# Fitting a minibinder to carbon monoxide dehydrogenase subunit G

A site that mixes oily and charged side chains poses a chemical problem: a binder must cover the hydrocarbon without stranding a polar group away from water. Our target, carbon monoxide dehydrogenase subunit G from Carnobacterium, presents such a surface across several strands and a loop. All structures and binding effects here are computed, not measured, and may be mistaken.

Target sequence: MSLNHYSITINAPFNNSCERIKEPSFWLTFLPGFDQLTSISESIYLIDLYLSLGPVSRKALLTFKFKPETKMTDVLFTFSSSNKSVSGLGQLTISQYSENAIQLKVSLDLQLKGKKSLLLTPLLPSVKESWAKNILNQVKFSLENEQ

Starting binder, 79 residues: DPDLVSFRLPNNREVNVLPIDDKVYVRFRPADGGPTVVGRVSDVPVTLRRVARLAEEGARRHSADDPAAIRAFVRRELQ

Folding the sequences together gives this model.
Amino acid sequence: MSLNHYSITINAPFNNSCERIKEPSFWLTFLPGFDQLTSISESIYLIDLYLSLGPVSRKALLTFKFKPETKMTDVLFTFSSSNKSVSGLGQLTISQYSENAIQLKVSLDLQLKGKKSLLLTPLLPSVKESWAKNILNQVKFSLENEQ
Amino acid sequence: DPDLVSFRLPNNREVNVLPIDDKVYVRFRPADGGPTVVGRVSDVPVTLRRVARLAEEGARRHSADDPAAIRAFVRRELQ
């Protein structure tokens, strides 16, 4: 299993962009299949979403936990379903190109456990790509339109 | 979601019981139709506290990682 990066260039101010990605409610709503967000604390969020695994769509509740005390440019998190059949980790990182140009990177690792994991695991690369690209595109659109 | 511990109560209220780490949270929609609320057992309306306490006991007995067992325990105790 390898961890892949996805990245996008965003024409937006560096400091504002860093502040915005530190708000999970800003970008968690961009997960494909998003239905509902519930804040438990500053570092724990619940996401109801529809997971698409090929032709199959399944409603899931994922708990996202965010690591506190990270660099201004970094967001680190884990996520899991209540029975741990779906779990993973991820990272968002901002690099500055200029005063008003940044690169946003998304790294995701997803794992499946349980009876159907052998059948569904080959679909995980496309799920990771879909999650990462939708986050990147929607964050780009949002930050560039705040100008 | 078959892995979610949830209960449907009279007046069409859905209540979710969420064991997270060493704590149990309860998520519900207020009767007046306001936004969904999450709280600890002591923070829930009196009408939901028995369900929340039973869910805490179920989580203690079965581990937070087994929501089906917790749901079965609570349903059995409420009957």

Initially, the binder's Leu4, Leu18, Ile20, Tyr25 and Val38 lie against a patch formed by the target's Thr38, Ile40, Leu46 and Leu61. The binder's Asp3, Asp21 and Arg27 form salt bridges with the target's Arg58, Lys65 and Asp48, respectively. Every mutation is in the binder, and each mutant is built from and compared with the current lead, the best design up to that point.

## The loops at positions 3 and 36

The first mutant combines Asp3Asn and Thr36Val, and is predicted to bind less strongly than the starting design. The binder's Asp3 reaches the target's Arg58, Ser82 and Asn83, while its Thr36 only grazes the target's Gln36. The mutations remove a charge and a hydroxyl, but the mutant cannot be placed reliably, so its contacts offer no explanation. Neither is kept.

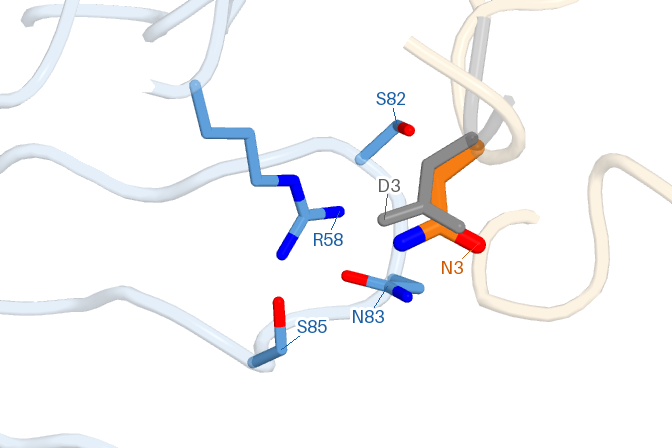
Asp3Asn laid onto the earlier pose near the target's Arg58, Ser82 and Asn83, with the old side chain gray, the new one orange and target residues blue. In every panel, a dashed line is a polar contact in that particular model; some don't hold up in repeat predictions, and the text doesn't count them.

With Thr36Val, Ala55Val and Ala72Glu in place, the binder is predicted to outperform the current lead by a wide margin. Valine replaces threonine's hydroxyl with a methyl and now rests against the target's Gln36, although the binder's Asp3 loses its hydrogen bond to the target's Asn83. Positions 55 and 72, in the helices, make no lasting target contact before or after. Better packing may contribute, but the credit cannot be divided. All three mutations carry forward.

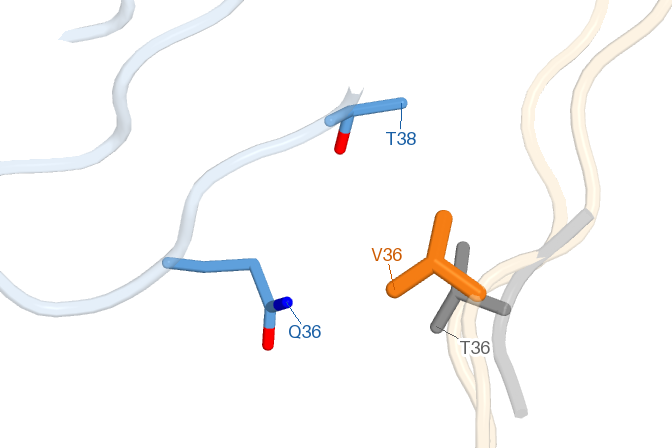
Thr36Val beside the target's Gln36 and Thr38.

## Strand 2 and its neighbors

Carrying Pro19Arg, the binder is expected to form a much weaker interaction than the current lead. Pro19 has no steady contact with the target, and the mutant's position is uncertain. Proline restricts the backbone, so it may help orient the binder's adjacent Leu18 and Ile20, though the contacts cannot show this. Proline stays.

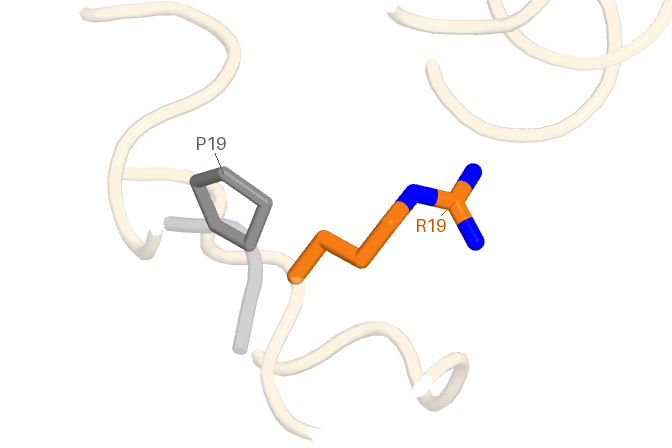
Pro19Arg, with no target residue close enough to be drawn.

Note on Glu14Gln, Ile20Pro and Tyr25Gly: predicted binding goes down sharply. In the current lead, Glu14 brushes the target's Lys59, Ile20 covers its Ile40 and Ile44, and Tyr25 also leans on Ile40. No dependable pose emerges for the mutant. Proline removes a backbone hydrogen-bond donor and glycine removes an entire ring, so both the sheet and its packing could suffer. The set is dropped.

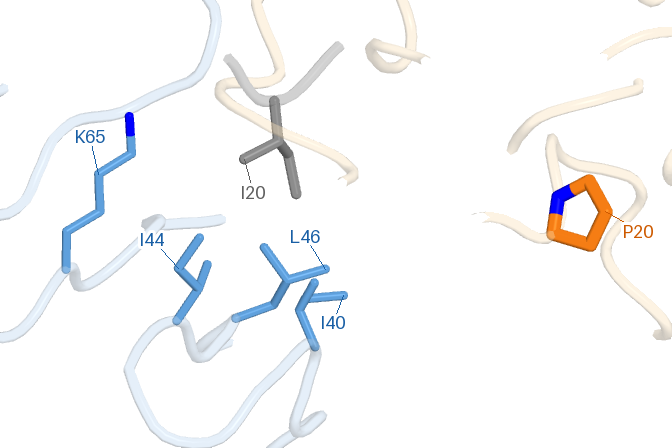
Ile20Pro laid onto the earlier pose near the target's Ile40, Ile44 and Leu46.

For Ile20Leu with Asp21Glu, the model expects binding to fall steeply. Leu20 still touches the target's Ile40 but no longer its Ile44, and the binder's Leu18 comes away from the target's Leu46. The longer Glu21 preserves the salt bridge to the target's Lys65 and also lies against that side chain. Disturbed hydrophobic packing therefore seems the likelier cost. The current lead stands.

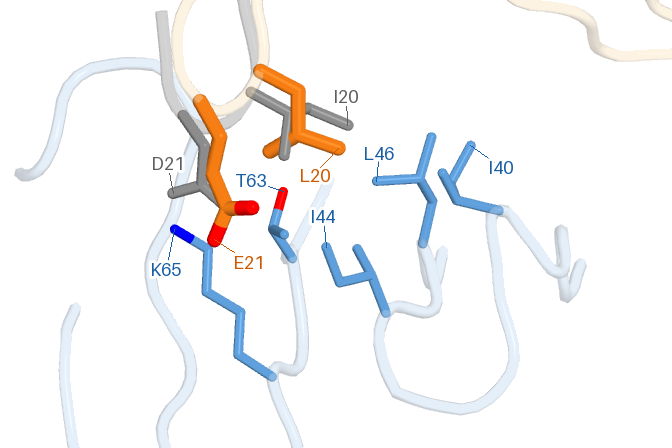
Ile20Leu and Asp21Glu near the target's Ile40, Ile44 and Lys65.

The mutant with Glu14Trp, Ile20Met and Val36Thr is predicted to bind far less strongly than the current lead. It puts a bulky ring where the binder skims the target's Lys59, a flexible chain where it covers Ile40 and Ile44, and a hydroxyl back beside Gln36. With no trustworthy placement, we cannot tell which change matters, and none is retained.

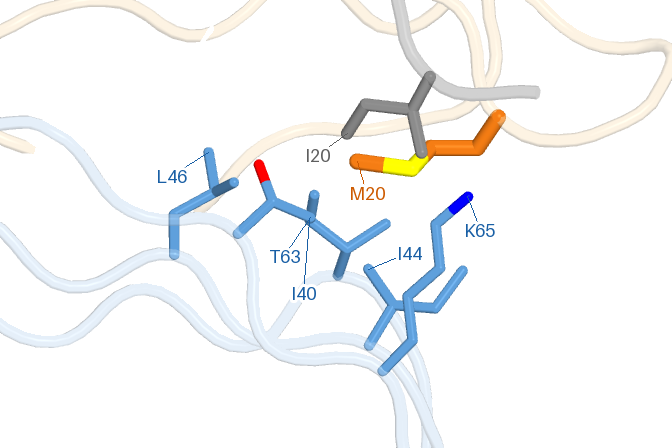
Ile20Met near the target's Ile40, Ile44 and Leu46.

With Ile20Leu alone in place, the binder greatly underperforms the current lead in the prediction. The mutant has no well-defined pose, so the original packing against the target's Ile40 and Ile44 cannot be confirmed. Leucine has the same atoms as isoleucine but branches one carbon farther from the backbone. Shape thus appears to matter beyond hydrophobicity, and this mutation could by itself account for the earlier result with Asp21Glu. Ile20 stays.

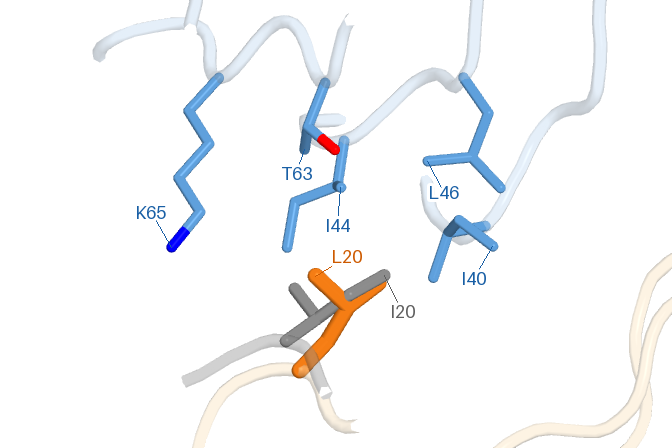
Ile20Leu near the target's Ile40, Ile44 and Leu46.

## Strands 3 and 4 and the surrounding loops

Carrying Arg27Ala, the binder forms a far weaker predicted interaction than the current lead. Arg27, on strand 3, lies along the target's Thr38, hydrogen-bonds to it and pairs with the target's Asp48. Arginine suits a mixed surface because it offers both a hydrocarbon stem and a charged tip. Alanine has neither, which plausibly explains why this mutant finds no convincing pose. Arginine remains.

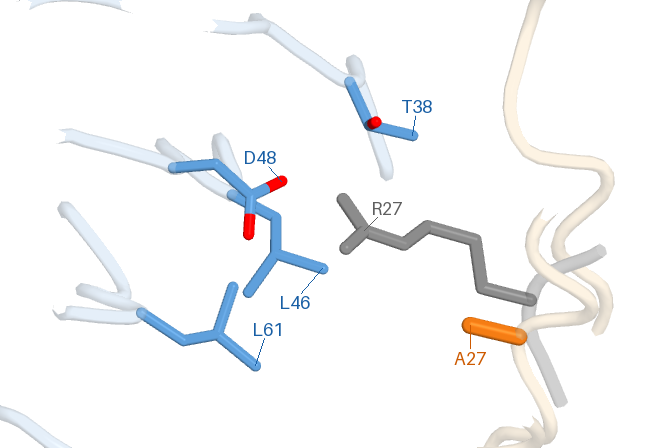
Arg27Ala near the target's Thr38, Leu46 and Asp48.

Note on Asp3Asn with Asn11Asp: predicted binding goes up. In the current lead, Asp3 merely rests on the target's Ser82. Asn3 keeps that contact and adds a hydrogen bond to the serine's backbone, something an amide can do as a donor. The binder's Asp1 also gains a hydrogen bond to Ser82 and settles against the target's Asn83. Position 11 has no steady target contact either way, though it may contribute indirectly.

Both mutations carry forward. The current lead now contains Asn3 and Val36, the very pair that fared worse in the starting design, so their effect appears to depend on the rest of the sequence.

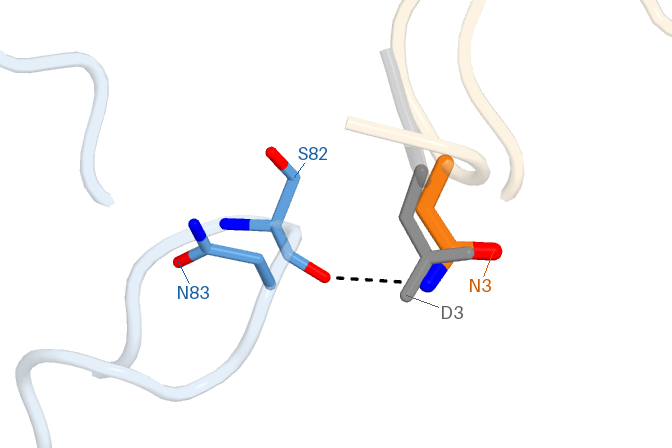
Asp3Asn beside the target's Ser82 and Asn83.

For Asn3Gln with Val38Thr, the model expects a large fall in binding. The longer Gln3 hardly reaches the target's Ser82, and Asp1 loses its hydrogen bond there and its contact with Asn83. On strand 4, the binder's new threonine still meets the target's Thr38 but leaves Ile40, perhaps because a hydroxyl suits that hydrocarbon poorly. Arg27 also loses its hydrogen bond to the target's Thr38. New contacts, from Arg27 to the target's Leu61 and a backbone hydrogen bond between Val36 and the target's Gln36, apparently do not compensate. The pair is discarded.

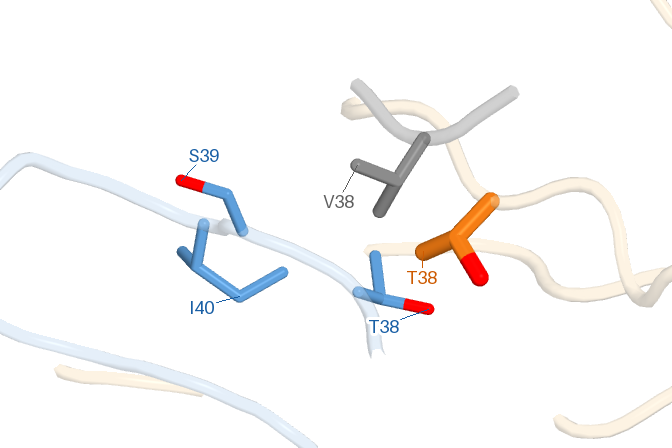
Val38Thr beside the target's Thr38, Ser39 and Ile40.

The Val36Ile mutant is predicted to bind about as strongly as the current lead. Both side chains are nonpolar, branch close to the backbone and sit against the target's Gln36. The extra carbon seems to be accommodated without adding anything useful, so valine is retained.

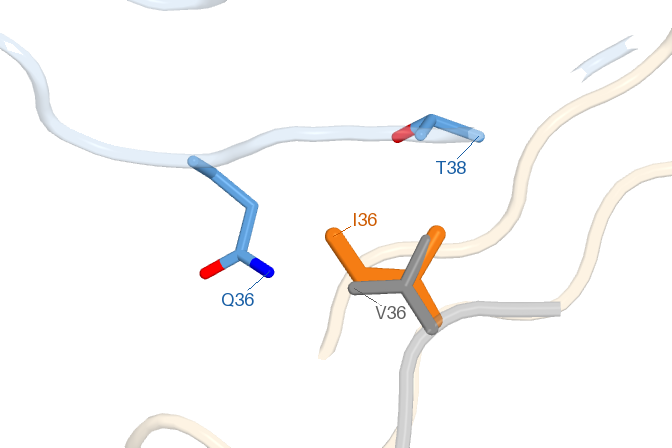
Val36Ile beside the target's Gln36 and Thr38.

## The sheet and the amino-terminal loop

With Leu4Tyr, Leu18Val and Ile20Asn in place, the binder is expected to fall well short of the current lead. Leu4 only lightly touches the target's Leu61 and Ser82, whereas Leu18 covers its Leu46 and Ile20 its Ile40 and Ile44. Shortening one strand residue and making another polar could undermine this packing, but the mutant's pose is unresolved and no single cause can be assigned. None of these is kept.

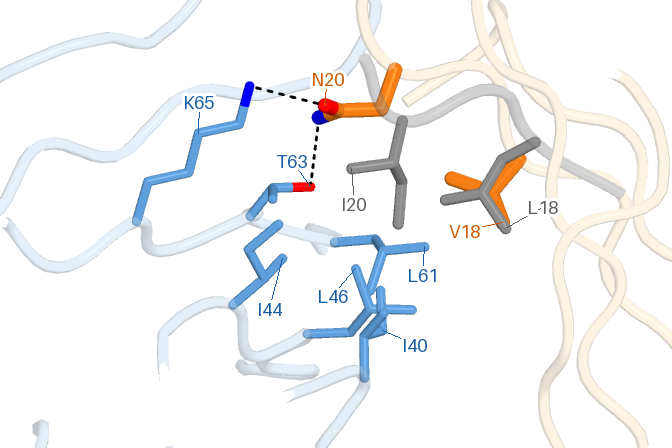
Ile20Asn and Leu18Val near the target's Ile40, Ile44, Leu46 and Leu61.

Carrying Asn3Val and Val38Glu, the binder is predicted to interact much more weakly than the current lead. Valine lacks the amide that suits the target's Ser82 backbone, while glutamate brings a charge to where Val38 covers the target's Thr38 and Ile40. Either could be costly, and the model gives no firm placement to distinguish them. Both are dropped.

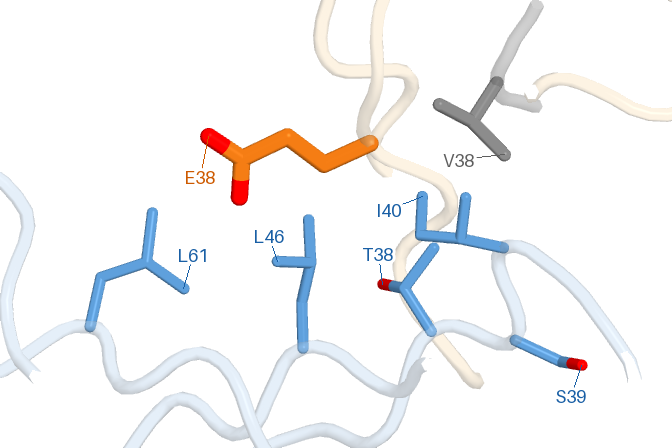
Val38Glu laid onto the earlier pose near the target's Thr38, Ile40 and Leu46.

Note on Asp1Tyr: computed binding goes down a long way. Asp1 hydrogen-bonds to the target's Ser82 and nestles against it and Asn83, but Tyr1 makes no lasting contact. The binder's Asn3 loses its hold on Ser82 as well. This suggests that the two small polar residues anchor the amino terminus together. Aspartate stays.

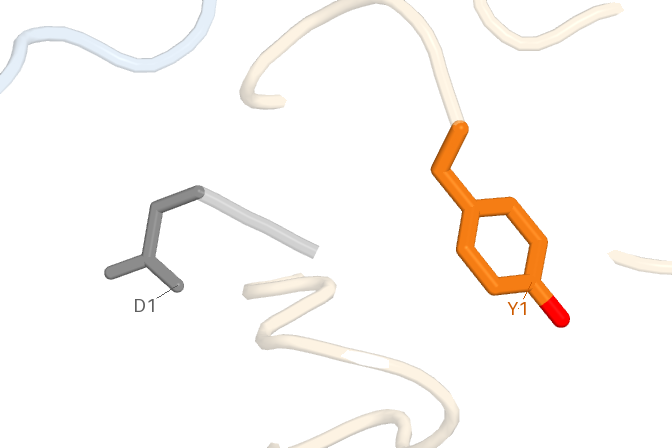
Asp1Tyr with the old binder laid onto the new pose and no target residue close enough to be drawn.

For Asp21Tyr, the model expects binding to fall substantially. Asp21, in the loop after strand 2, forms a salt bridge with the target's Lys65. A bulky neutral ring cannot supply that charge pairing, a reasonable explanation even though the mutant's pose is too uncertain to inspect. The acid is retained.

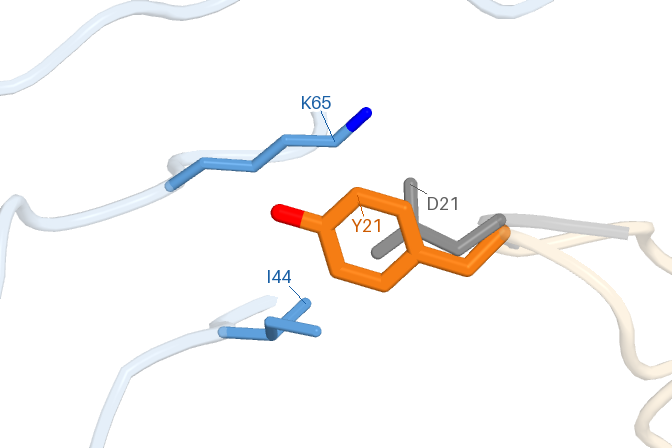
Asp21Tyr near the target's Ile44 and Lys65.

The mutant combining Pro2Glu, Asn3Asp and Arg29Thr is predicted to bind much less strongly than the current lead. Arg29, on strand 3, bridges to the target's Asp35 and Asp48 despite the nearby positive charge of its Lys59; Thr29 has no steady contact. Glu2 grazes the target's Asn83, which Pro2 does not reach, and Asp3 hydrogen-bonds to its Ser81 and Ser82 and rests on Asn83. Meanwhile, Asp1 loses its Ser82 hydrogen bond and Asn83 contact, and Val36 leaves the target's Gln36. The missing salt bridges may well matter, but their effect is not isolated. The current lead stands.

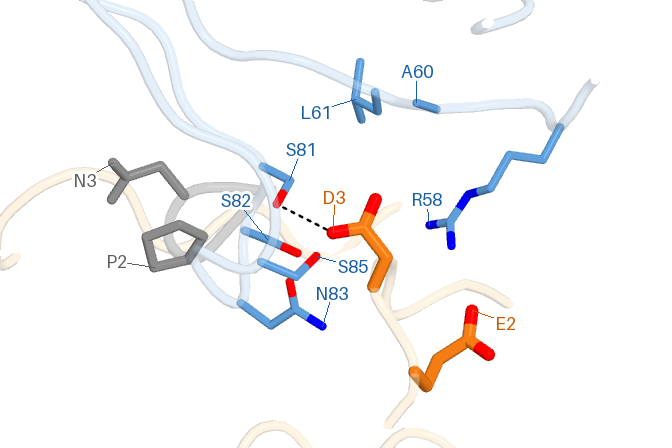
Asn3Asp and Pro2Glu, with the old binder laid onto the new pose, near the target's Ser81, Ser82 and Asn83.

## Helix 2 and strand 2

With Arg71Ile in place, the binder is predicted to outperform the current lead. Position 71 lies in helix 2, and neither residue makes steady contact with the target, so the contacts do not explain the gain. An effect on the binder's own packing or net charge is possible. The mutation carries forward.

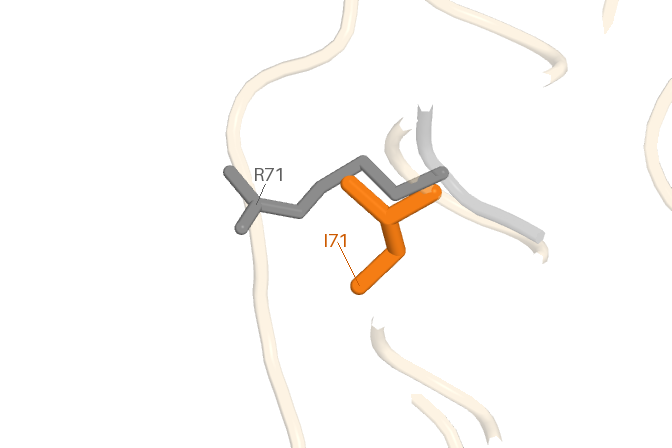
Arg71Ile, with no target residue close enough to be drawn.

Carrying Ile20Tyr, the binder forms a weaker predicted interaction than the current lead. Tyrosine preserves contact with the target's Ile40 and Ile44 and extends to its Thr63, making a hydrogen bond. Elsewhere, the binder's Leu4 meets the target's Ser82 and Arg27 meets Leu46, but Val38 parts from Ile40. The larger ring may shift the surrounding fit enough to outweigh its new interactions. Isoleucine stays.

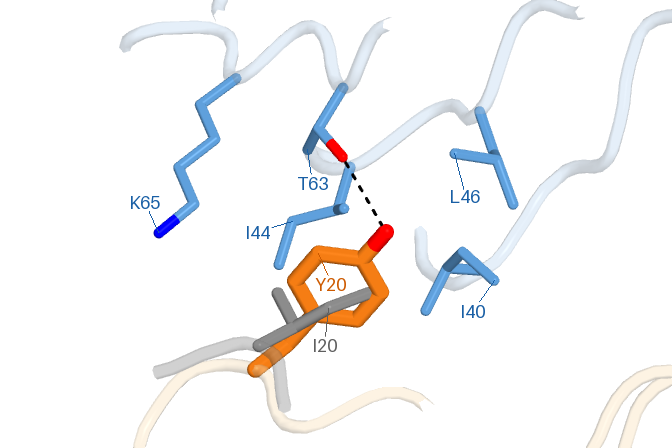
Ile20Tyr near the target's Ile40, Ile44 and Thr63.

## What this target wants from a binder

The best design overall carries Asp3Asn, Asn11Asp, Thr36Val, Ala55Val, Arg71Ile and Ala72Glu. It has a confidently modelled interface and is predicted to bind far better than the starting design.

Final sequence: DPNLVSFRLPDNREVNVLPIDDKVYVRFRPADGGPVVVGRVSDVPVTLRRVARLVEEGARRHSADDPAAIIEFVRRELQ

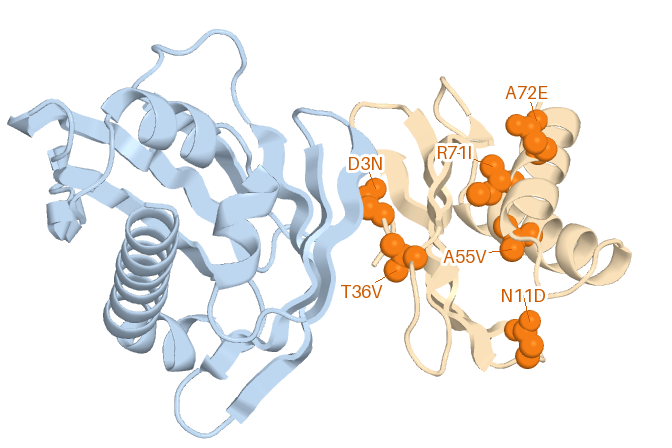
The whole final complex, with the target pale blue, the binder pale orange and side chains that differ from the start shown as orange spheres.

The predictions favor a closely fitted hydrophobic center, with the binder's Leu18, Ile20, Tyr25 and Val38 covering the target's Ile40, Ile44 and Leu46. Isoleucine is preferred at position 20, where both leucine and tyrosine fare worse alone. Evidence for the other three comes from contacts and combined mutations. At position 36, either valine or isoleucine suits the target's Gln36.

Around that center, the predictions favor complementary charges: Arg27 for the target's Thr38 and Asp48, an acid at position 21 for its Lys65 and, less certainly, Arg29 for its Asp35 and Asp48. In this sequence, small polar residues at positions 1 and 3, aspartate and asparagine, fit the target's Ser82 and Asn83 loop. Pro19 and Ile71 are also favored, for reasons the contacts do not reveal.

The predictions argue against shortening the arginines, putting bulky rings at positions 1 or 21, and introducing polar side chains at positions 20 or 38, especially where a change disturbs the packing around the target's Ile40.